The chemical problem here was a surface of mixed character. A binder had to cover an exposed leucine, L264, and the threonines beside it, while also dealing with charged side chains of both signs and with backbone polar groups that water would otherwise satisfy. The target was N-acetyl-gamma-glutamyl-phosphate reductase from Cereibacter sphaeroides, an enzyme of arginine biosynthesis. Nothing here was measured at the bench: structures and outcomes alike were computed.

Target sequence: MVQNIAILGASGYTGAELVRLIATHPSMRIVALSGDRKAGMAMAEVFPFLRHLDLPRLQKIEEIDFSSVDLAFCALPHATSQAVIAGLPRDLKIVDLSADFRLRDPAAYETWYGKPHAAPELQKEAVYGLTEFYRDEIRAARLVAGTGCNAATGQYAIRPLIEAGVIDLDDILIDLKAGVSGAGRSLKENLLHAELSEGTHAYSAGGRHRHLGEFDQEFSKIAGRPVQVRFTPHLTPMNRGILANVYVKGDPQAVHRALTERYLTETFLEVLPFGALPSTRDIRGSNYVHIGVIGDRVPGCAMVVAVLDNLCKGSSGQAIQNANLMLGLDEAEGLRLAPVFP

The starting binder was a 91-residue minibinder that met the target mainly through its first two helices.

Starting binder sequence: MEKYLKRFLDDFDKNPEYFKEKVRRVLRKIKYQNLDEEIFREKMKEFFKVALERYKKTKNKRLLDVLELIVKEVGKDSKEIKIKFEEAKKL

Predicted structure:
Amino acid sequence: MVQNIAILGASGYTGAELVRLIATHPSMRIVALSGDRKAGMAMAEVFPFLRHLDLPRLQKIEEIDFSSVDLAFCALPHATSQAVIAGLPRDLKIVDLSADFRLRDPAAYETWYGKPHAAPELQKEAVYGLTEFYRDEIRAARLVAGTGCNAATGQYAIRPLIEAGVIDLDDILIDLKAGVSGAGRSLKENLLHAELSEGTHAYSAGGRHRHLGEFDQEFSKIAGRPVQVRFTPHLTPMNRGILANVYVKGDPQAVHRALTERYLTETFLEVLPFGALPSTRDIRGSNYVHIGVIGDRVPGCAMVVAVLDNLCKGSSGQAIQNANLMLGLDEAEGLRLAPVFP
Amino acid sequence: MEKYLKRFLDDFDKNPEYFKEKVRRVLRKIKYQNLDEEIFREKMKEFFKVALERYKKTKNKRLLDVLELIVKEVGKDSKEIKIKFEEAKKL
Repeated sequence: MVQNIAILGASGYTGAELVRLIATHPSMRIVALSGDRKAGMAMAEVFPFLRHLDLPRLQKIEEIDFSSVDLAFCALPHATSQAVIAGLPRDLKIVDLSADFRLRDPAAYETWYGKPHAAPELQKEAVYGLTEFYRDEIRAARLVAGTGCNAATGQYAIRPLIEAGVIDLDDILIDLKAGVSGAGRSLKENLLHAELSEGTHAYSAGGRHRHLGEFDQEFSKIAGRPVQVRFTPHLTPMNRGILANVYVKGDPQAVHRALTERYLTETFLEVLPFGALPSTRDIRGSNYVHIGVIGDRVPGCAMVVAVLDNLCKGSSGQAIQNANLMLGLDEAEGLRLAPVFP
Repeated sequence: MEKYLKRFLDDFDKNPEYFKEKVRRVLRKIKYQNLDEEIFREKMKEFFKVALERYKKTKNKRLLDVLELIVKEVGKDSKEIKIKFEEAKKL
């Protein structure tokens, strides 16, 4: 009953998070870890906080014997996953945390990522890994594409509203605050402590953020017509967390009701009482999403606030939740960790 | 709400301990999302109705645990549900 797990690209933040969560997963065991230039190193040399775990050394991907692996998580750099996954055994189940298979249309991929897709036939097999909305497809999938963290946050706030028909589809605004770990582990001057702390800035504004591709794809699918949202992400000086302020035109009580009804039976989605707003402090380190709804000052307008941990529910926690379904395990197994407070 | 409750109940056989916890979570959500007691009781009656109908069809005794948990949450405030629960125990 224990599933053998490989993690490809284990030396980044999402790789470390996968190890953190899987280490206490009762039905998963890490049997292989890959790193690029860190092949040969122990994981404790890369991440000293993992020194108490009995983990395999990092290897090159070509050195891994996949015949004994039940599922692989792919946490490789953008554009790398396409060729690597295309070369993996056809009977290997894969959860890809990269952006490479999120967009169903290869033309949309080229628009947002600037390059033709290297594996367009494989893209046809990929299931979009927004767990609570694709559960049946994920159970049957060989390849699941994990969502963008900002894209997941926005979709949890908005998707039930479109499904219920309670908002104006032409007037949706997402003003989002993201923790710095979302920028990745690579050394960059603008991520140095002195340049990042005590400040906040918008980035990829005005319709330039790649997660808009996911919003375009998913909201248009639900609505049965083109839907575009206005989306401005901000980088904030917190390590983990996303807070999305979503402004919609619709009756605030109907908006709240659509969310409470859709998420009533979803383990990781918590809708607060009408008028209460969430904080990233309340979900940090966990797989939970908190959503609040208030009436806006302008009559007929509502504000929806959604929070999640970008590394957990927004990435590696979502990936494990999808893997649980693909392996026939309890969806929440290994993911019931309480938030870290404060 | 009814369709999500039916889907939720489809999965009750896989892990009885986690299923009870999942049911308690649903009940807590109904309570905490609905501070108006009348709306709370109406939603709890809906959950009871869906679970009772499924119990009558399947005779799965674990659904009696679901019905009992609902009765504990609405207890003395709904004699009709308590009576229906006692009748269900005889089936």

In its modelled complex, binder residues L5, V26, K29 and I30 gathered around target L264, F8 and V26 reached T265, and Y18 lay against R336. Q33 made a hydrogen bond to the backbone of V271.

The first candidate carried F8N. F8, on helix 1 of the binder, had rested its ring against target T265. The mutation was predicted to be strongly harmful, and the parent sequence stayed as it was. The model gave no trustworthy placement for N8, so its contacts could not be read. A plausible reason is that a small polar amide cannot replace the apolar surface of a phenyl ring.

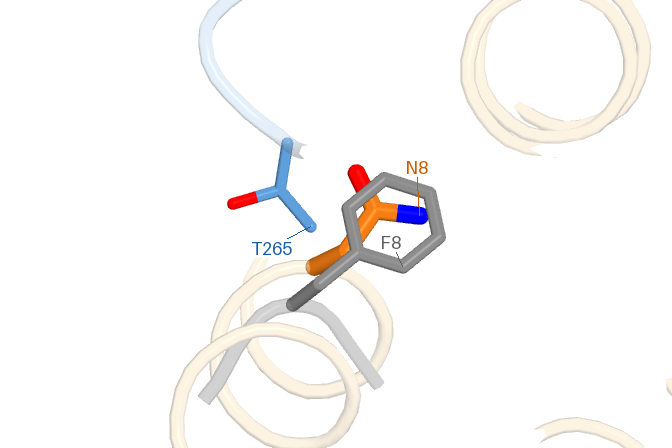
Close-up of F8N with the old side chain in gray, the new one in orange and target residue T265 in blue. In every panel, a dashed line is a polar contact in that particular model; the discussion ignores those that don't recur across predictions.

Next came N15H, in the loop between helices 1 and 2. N15 had made no lasting contact with the target. The candidate was a better predicted binder, and H15 was carried forward. The new side chain lay against L329 and D330 and hydrogen-bonded to the backbone of D330, while Y18 gained a hydrogen bond to E333. K29 lost one to the backbone of L264. Histidine probably helped by pairing a flat ring with polar nitrogens.

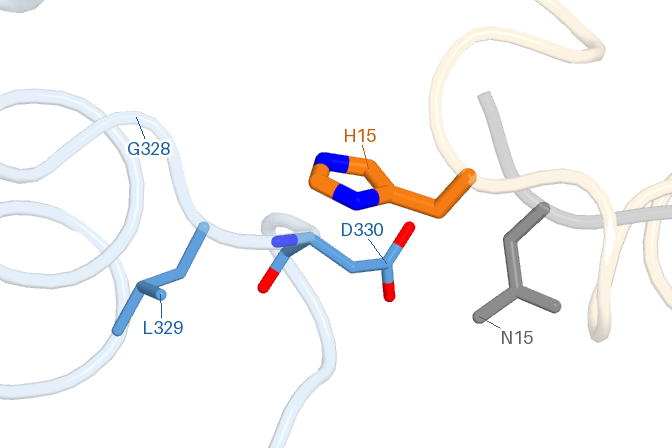
Close-up of N15H with target residues G328, L329 and D330.

Two helix 2 mutations followed together, R25S and I30P. In the parent sequence R25 touched T267 and I30 touched L264. The pair was predicted to destabilize the complex severely, and neither was kept. S25 lost its target contact, whereas P30 still met L264. Y4 exchanged its contact with E261 for a hydrogen bond to E163, and Y18 lost its bond to E333. Proline within a helix probably disturbed the backbone, but the shares of the two mutations could not be separated.

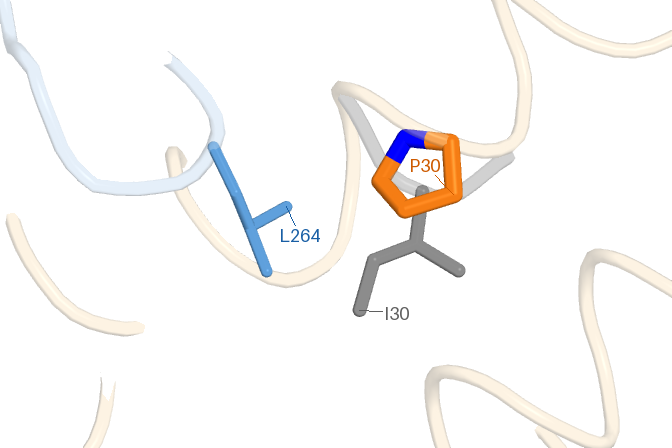
Close-up of I30P with target residue L264.

L5F then tested helix 1, where L5 sat against L264. This was a poorer predicted binder, so L5 remained. F5 still covered L264 and added T265, but V26 lost its own contact with L264. The larger ring may have taken space that V26 had been using.

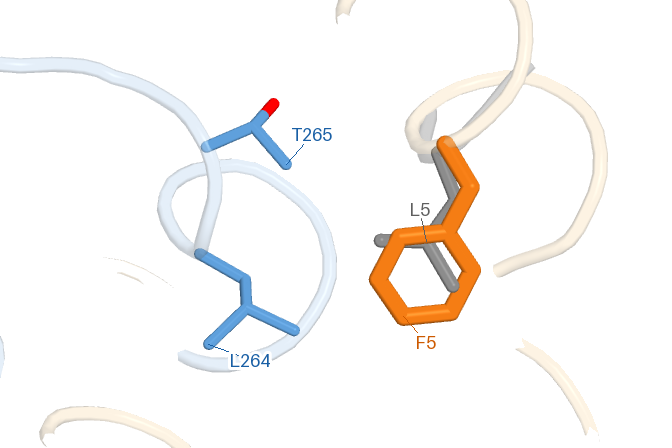
Close-up of L5F with target residues L264 and T265.

The same L5F was then paired with Y32R. L5 again began on L264, and Y32, on helix 2, only grazed P273. The pair was predicted to be much worse than the parent sequence and was dropped. F5 behaved as before, V26 again left L264, and Y18 lost its hydrogen bond to E333. R32 made only marginal contact with E270 and P273. As L5F alone had been less damaging, Y32R seemed to add harm, though the contacts did not explain why: arginine near a glutamate should be favorable.

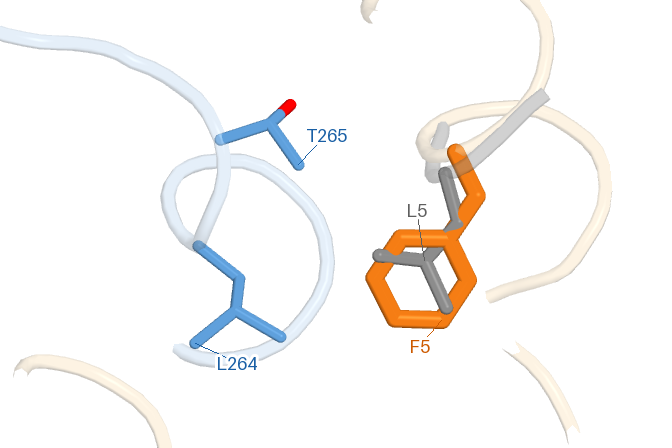
Close-up of L5F, from the candidate that also carried Y32R, with target residues L264 and T265.

Y18Q changed a helix 2 tyrosine that lay across D330, E333 and R336 and hydrogen-bonded to E333. The mutation was predicted to be harmful, and Y18 stayed. Q18 kept D330 and hydrogen-bonded to R336, but contact with E333 was gone, as was the salt bridge between binder E21 and R336. Glutamine, without an aromatic ring, probably covered this charged patch less fully.

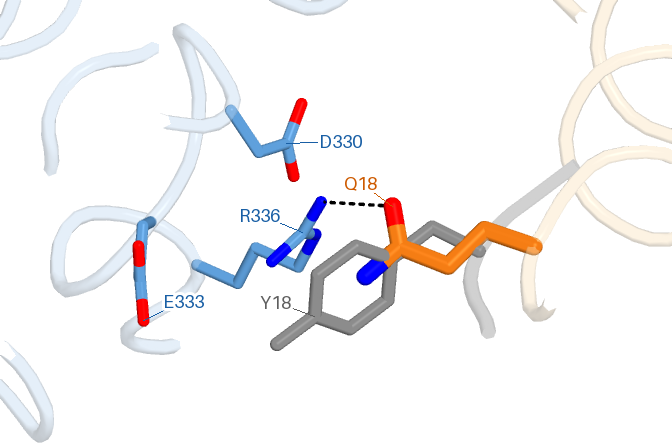
Close-up of Y18Q with target residues D330, E333 and R336.

The next candidate combined L5N with H15A. L5 had covered L264, while H15 had touched L329 and D330 and bonded to the D330 backbone. Together they were predicted to destabilize the complex severely, and both were discarded. Neither new side chain could be placed with confidence. Both mutations removed apolar or ring surface, a likely cost, but the result could not be divided between them.

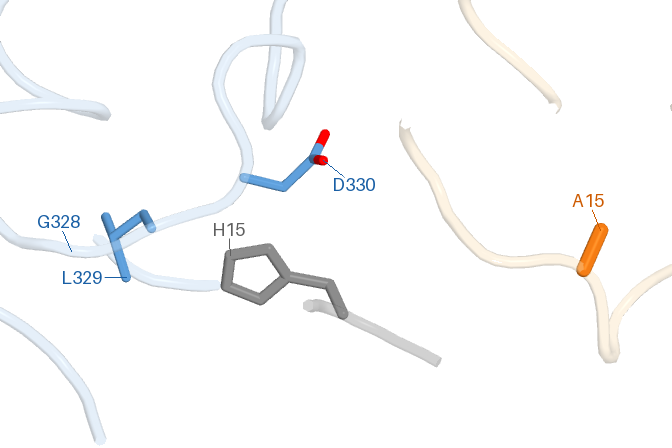
Close-up of H15A, with the variant laid onto the earlier design's pose, and target residues G328, L329 and D330.

K14R and E21M were introduced together. K14, at the end of helix 1, sat near R139 of the target, positive beside positive. E21, on helix 2, formed a salt bridge with R336. The candidate was a better predicted binder, and both mutations entered the parent sequence. R14 now lay directly against R139, still with like charge nearby, and M21 rested on R336. L5 lost its contact with L264. Methionine may have suited the carbon-rich part of the arginine side chain, though neither mutation could be credited separately.

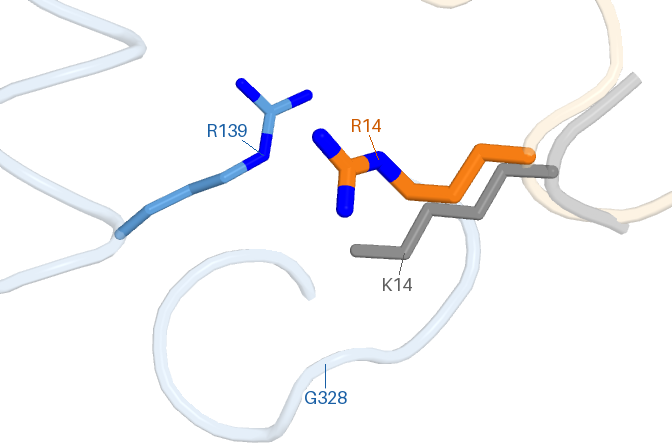
Close-up of K14R with target residues R139 and G328.

H15G returned to the loop, where H15 now hydrogen-bonded to the backbone of both L329 and D330 and lay against both residues. It was predicted to be harmful, and H15 stayed. G15 touched nothing steadily. R14 shifted to bond with the L329 backbone and meet D330, and Y4 gained a hydrogen bond to R262, but the salt bridge between binder D11 and R139 disappeared. Glycine has no side chain with which to replace what histidine did.

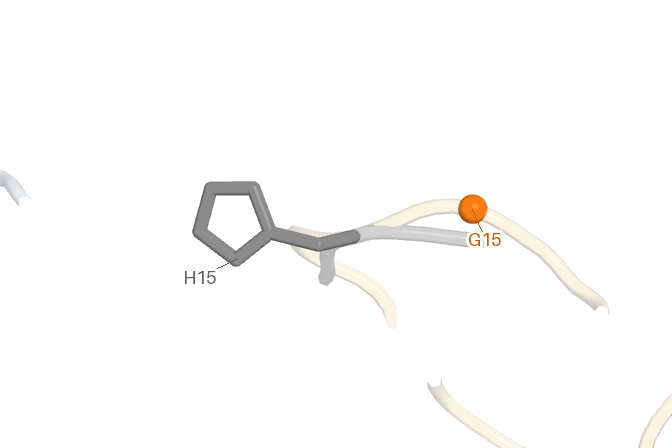
Close-up of H15G, with the old binder laid onto the new pose and no target residue close enough to be drawn.

H15Y came with R25L. H15 had its contacts with L329 and D330, and R25 touched T267. The pair was a poorer predicted binder and was not kept. Y15 hydrogen-bonded to the backbone of G328 and L329 and lay against both, as well as D330. L25 lost T267, Y18 lost its bond to E333, and L5 regained L264. Leucine's shorter side chain may have been part of the trouble, but Y15 could not be cleared of blame.

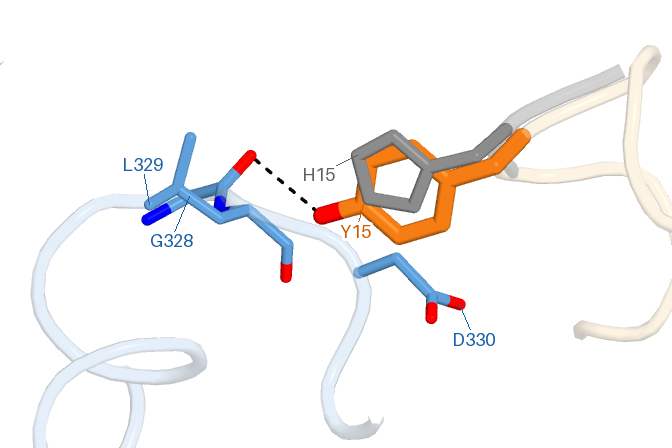
Close-up of H15Y with target residues G328, L329 and D330.

Another pair joined H15F to Q33A. H15 was bonded to the loop backbone as before, and Q33, on helix 2, hydrogen-bonded to the backbone of V271. This candidate was predicted to be far worse, and the parent sequence was unchanged. F15 still covered L329 and D330 but made no hydrogen bond, and A33 merely touched T260. R14 also left R139, while L5 regained L264. Both mutations removed side-chain polarity, a likely cause that did not reveal which loss mattered more.

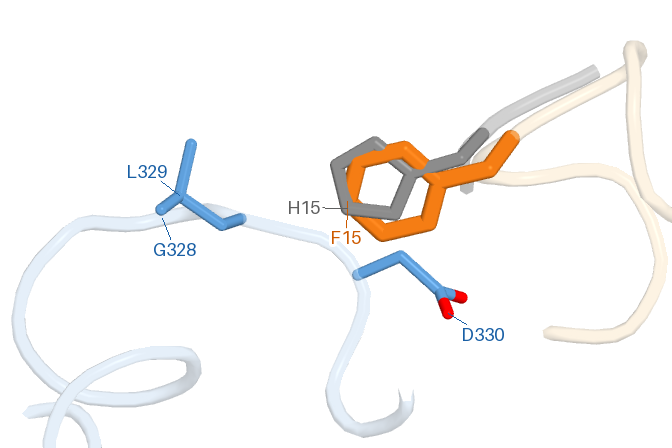
Close-up of H15F with target residues G328, L329 and D330.

Q33M then changed position 33 alone, replacing the glutamine that bonded to the V271 backbone. The mutation was predicted to be strongly harmful, and Q33 stayed. M33 rested on T260, but the hydrogen bond to V271 was gone, as was the one from Y18 to E333. Methionine is similar in length to glutamine but cannot form that amide hydrogen bond, which points to polarity as the likely need.

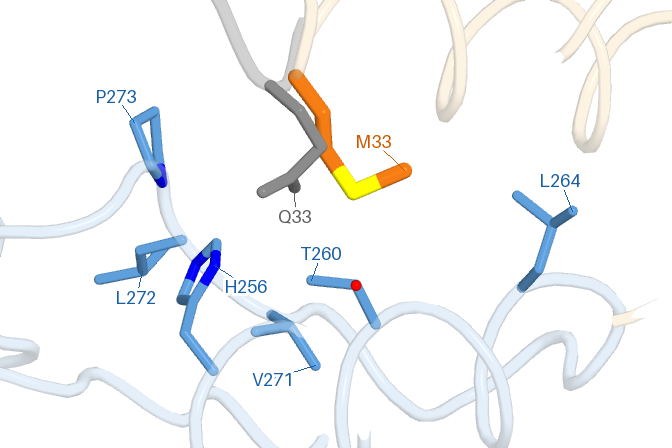
Close-up of Q33M with target residues H256, T260, L264, V271, L272 and P273.

R25M and T58I were combined next. R25 touched T267, and T58, in a loop, had no steady contact with the target. The candidate was predicted to be a better binder, and both mutations were carried forward. M25 spread over T265, E266 and T267. L5 returned to L264, Q33 added contact with V271, and K43 gained a hydrogen bond to T260, while Y4 left E261. A long, flexible, uncharged side chain probably suited this stretch. I58 still touched nothing, so any effect it had was indirect.

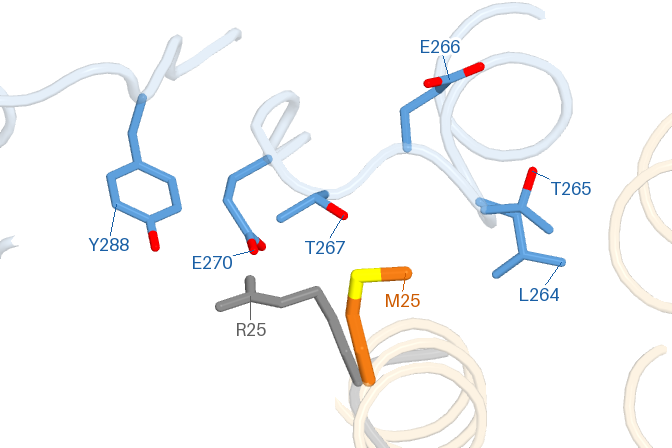
Close-up of R25M with target residues L264, T265, E266, T267, E270 and Y288.

M25N was then paired with K29W. M25 covered T265 to T267, and K29 lay on L264 while hydrogen-bonding to the backbone of Y263, E266 and L269. The pair was predicted to destabilize the complex severely, and M25 and K29 remained. Neither replacement had a reliable modelled position. Tryptophan cannot supply lysine's charged amine, a probable loss, but M25N may have contributed as well.

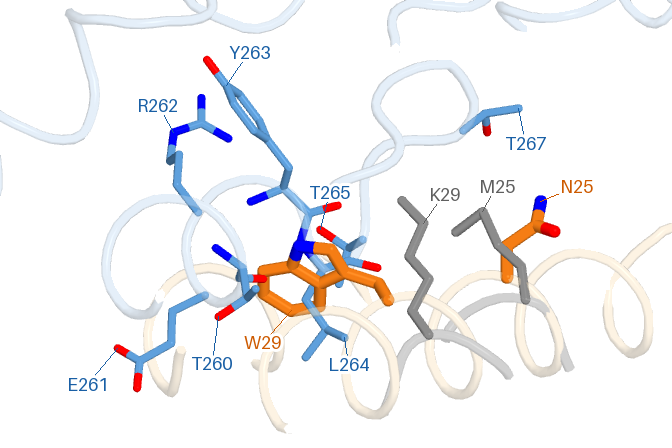
Close-up of K29W and M25N, with the variant laid onto the earlier design's pose, and target residues T260, E261, R262, Y263, L264, T265 and T267.

R28H altered a helix 2 arginine that formed a salt bridge with E270. It was a poorer predicted binder, so R28 stayed. H28 made no steady contact. Histidine is shorter and mostly uncharged near neutral pH, so it was probably a weak partner for the glutamate.

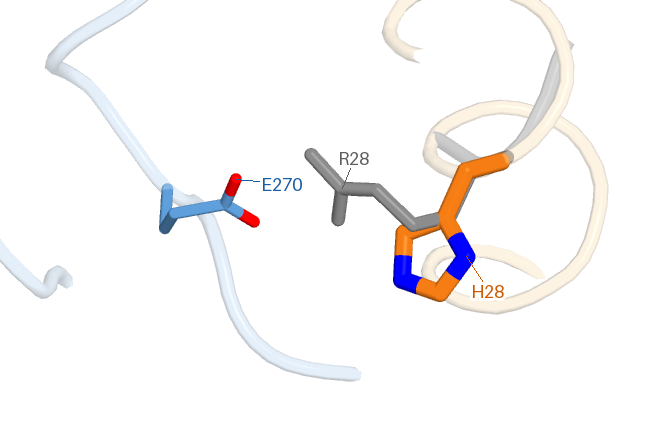
Close-up of R28H with target residue E270.

Y18T revisited the tyrosine that now touched D330 and R336. The mutation was predicted to be essentially harmless, but with no gain Y18 was retained. T18 hydrogen-bonded to D330 and lay against it, while contact with R336 was lost and H15 gave up its bond to the D330 backbone. The new polar contact may have offset those losses.

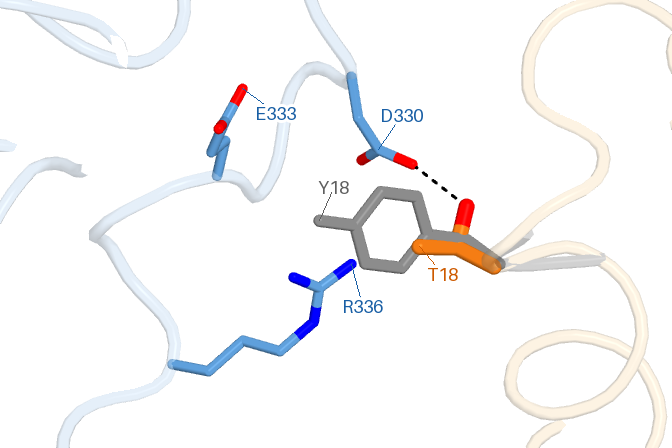
Close-up of Y18T with target residues D330, E333 and R336.

Y18L was joined to Y32E. Y18 touched D330 and R336, and Y32 grazed P273. The pair was predicted to be harmful, and neither mutation was kept. L18 held only D330, and E32 sat near E270, negative beside negative. Q33 gained a hydrogen bond to H256 but lost contact with V271, and K43 lost its bond to T260. Like charges at position 32 offer a plausible reason, though Y18L may also have cost something.

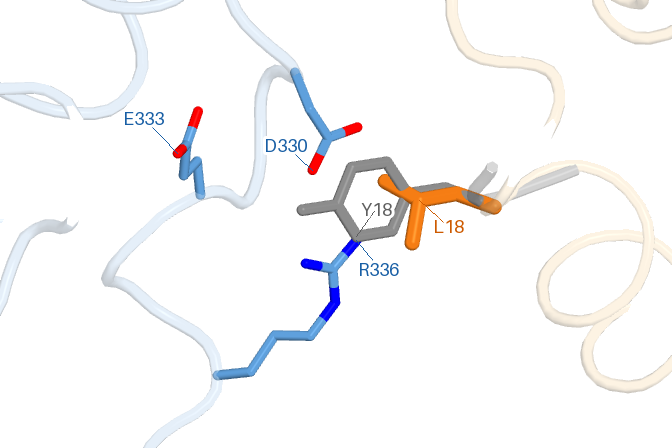
Close-up of Y18L with target residues D330, E333 and R336.

The best design was therefore the parent sequence carrying K14R, N15H, E21M, R25M and T58I, predicted to be a far better binder than the start.

Final binder sequence: MEKYLKRFLDDFDRHPEYFKMKVRMVLRKIKYQNLDEEIFREKMKEFFKVALERYKKIKNKRLLDVLELIVKEVGKDSKEIKIKFEEAKKL

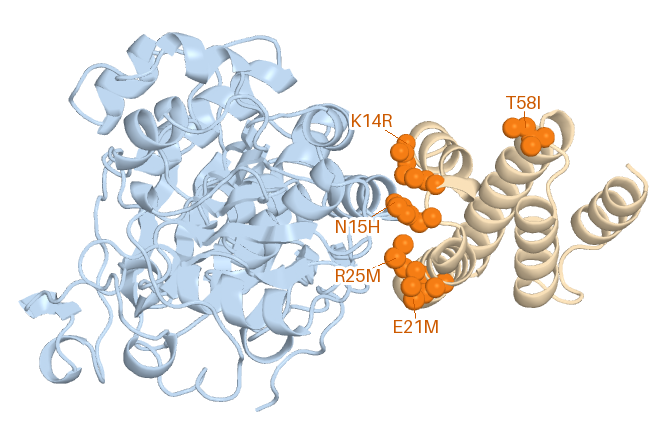
The whole final complex, with the target in pale blue, the binder in pale orange and the side chains that differ from the start as orange spheres.

Overall, the predictions favored a binder whose second helix combined apolar cover with a few well-placed polar groups. Position 33 wanted glutamine, bonded to the V271 backbone; alanine and methionine both accompanied large losses, and methionine did so alone. Position 28 wanted arginine opposite E270. Position 25 seemed to want methionine's long, uncharged chain over T265 to T267, although every mutation there came with another. K29 was probably worth keeping for its backbone bonds near L264, but its one replacement was also paired.

On helix 1, leucine at position 5 and phenylalanine at position 8 were favored against L264 and T265. In the loop, histidine at 15 did best beside L329 and D330: glycine alone was worse, and alanine, tyrosine and phenylalanine failed only in company, so ring contact or a backbone hydrogen bond may not suffice by itself. R14 and M21 were favored as a pair near R139 and R336. Position 18 was more forgiving, as threonine matched tyrosine while glutamine did not. The predictions advised against proline at position 30 and charge at position 32, more tentatively because those mutations were never tried alone.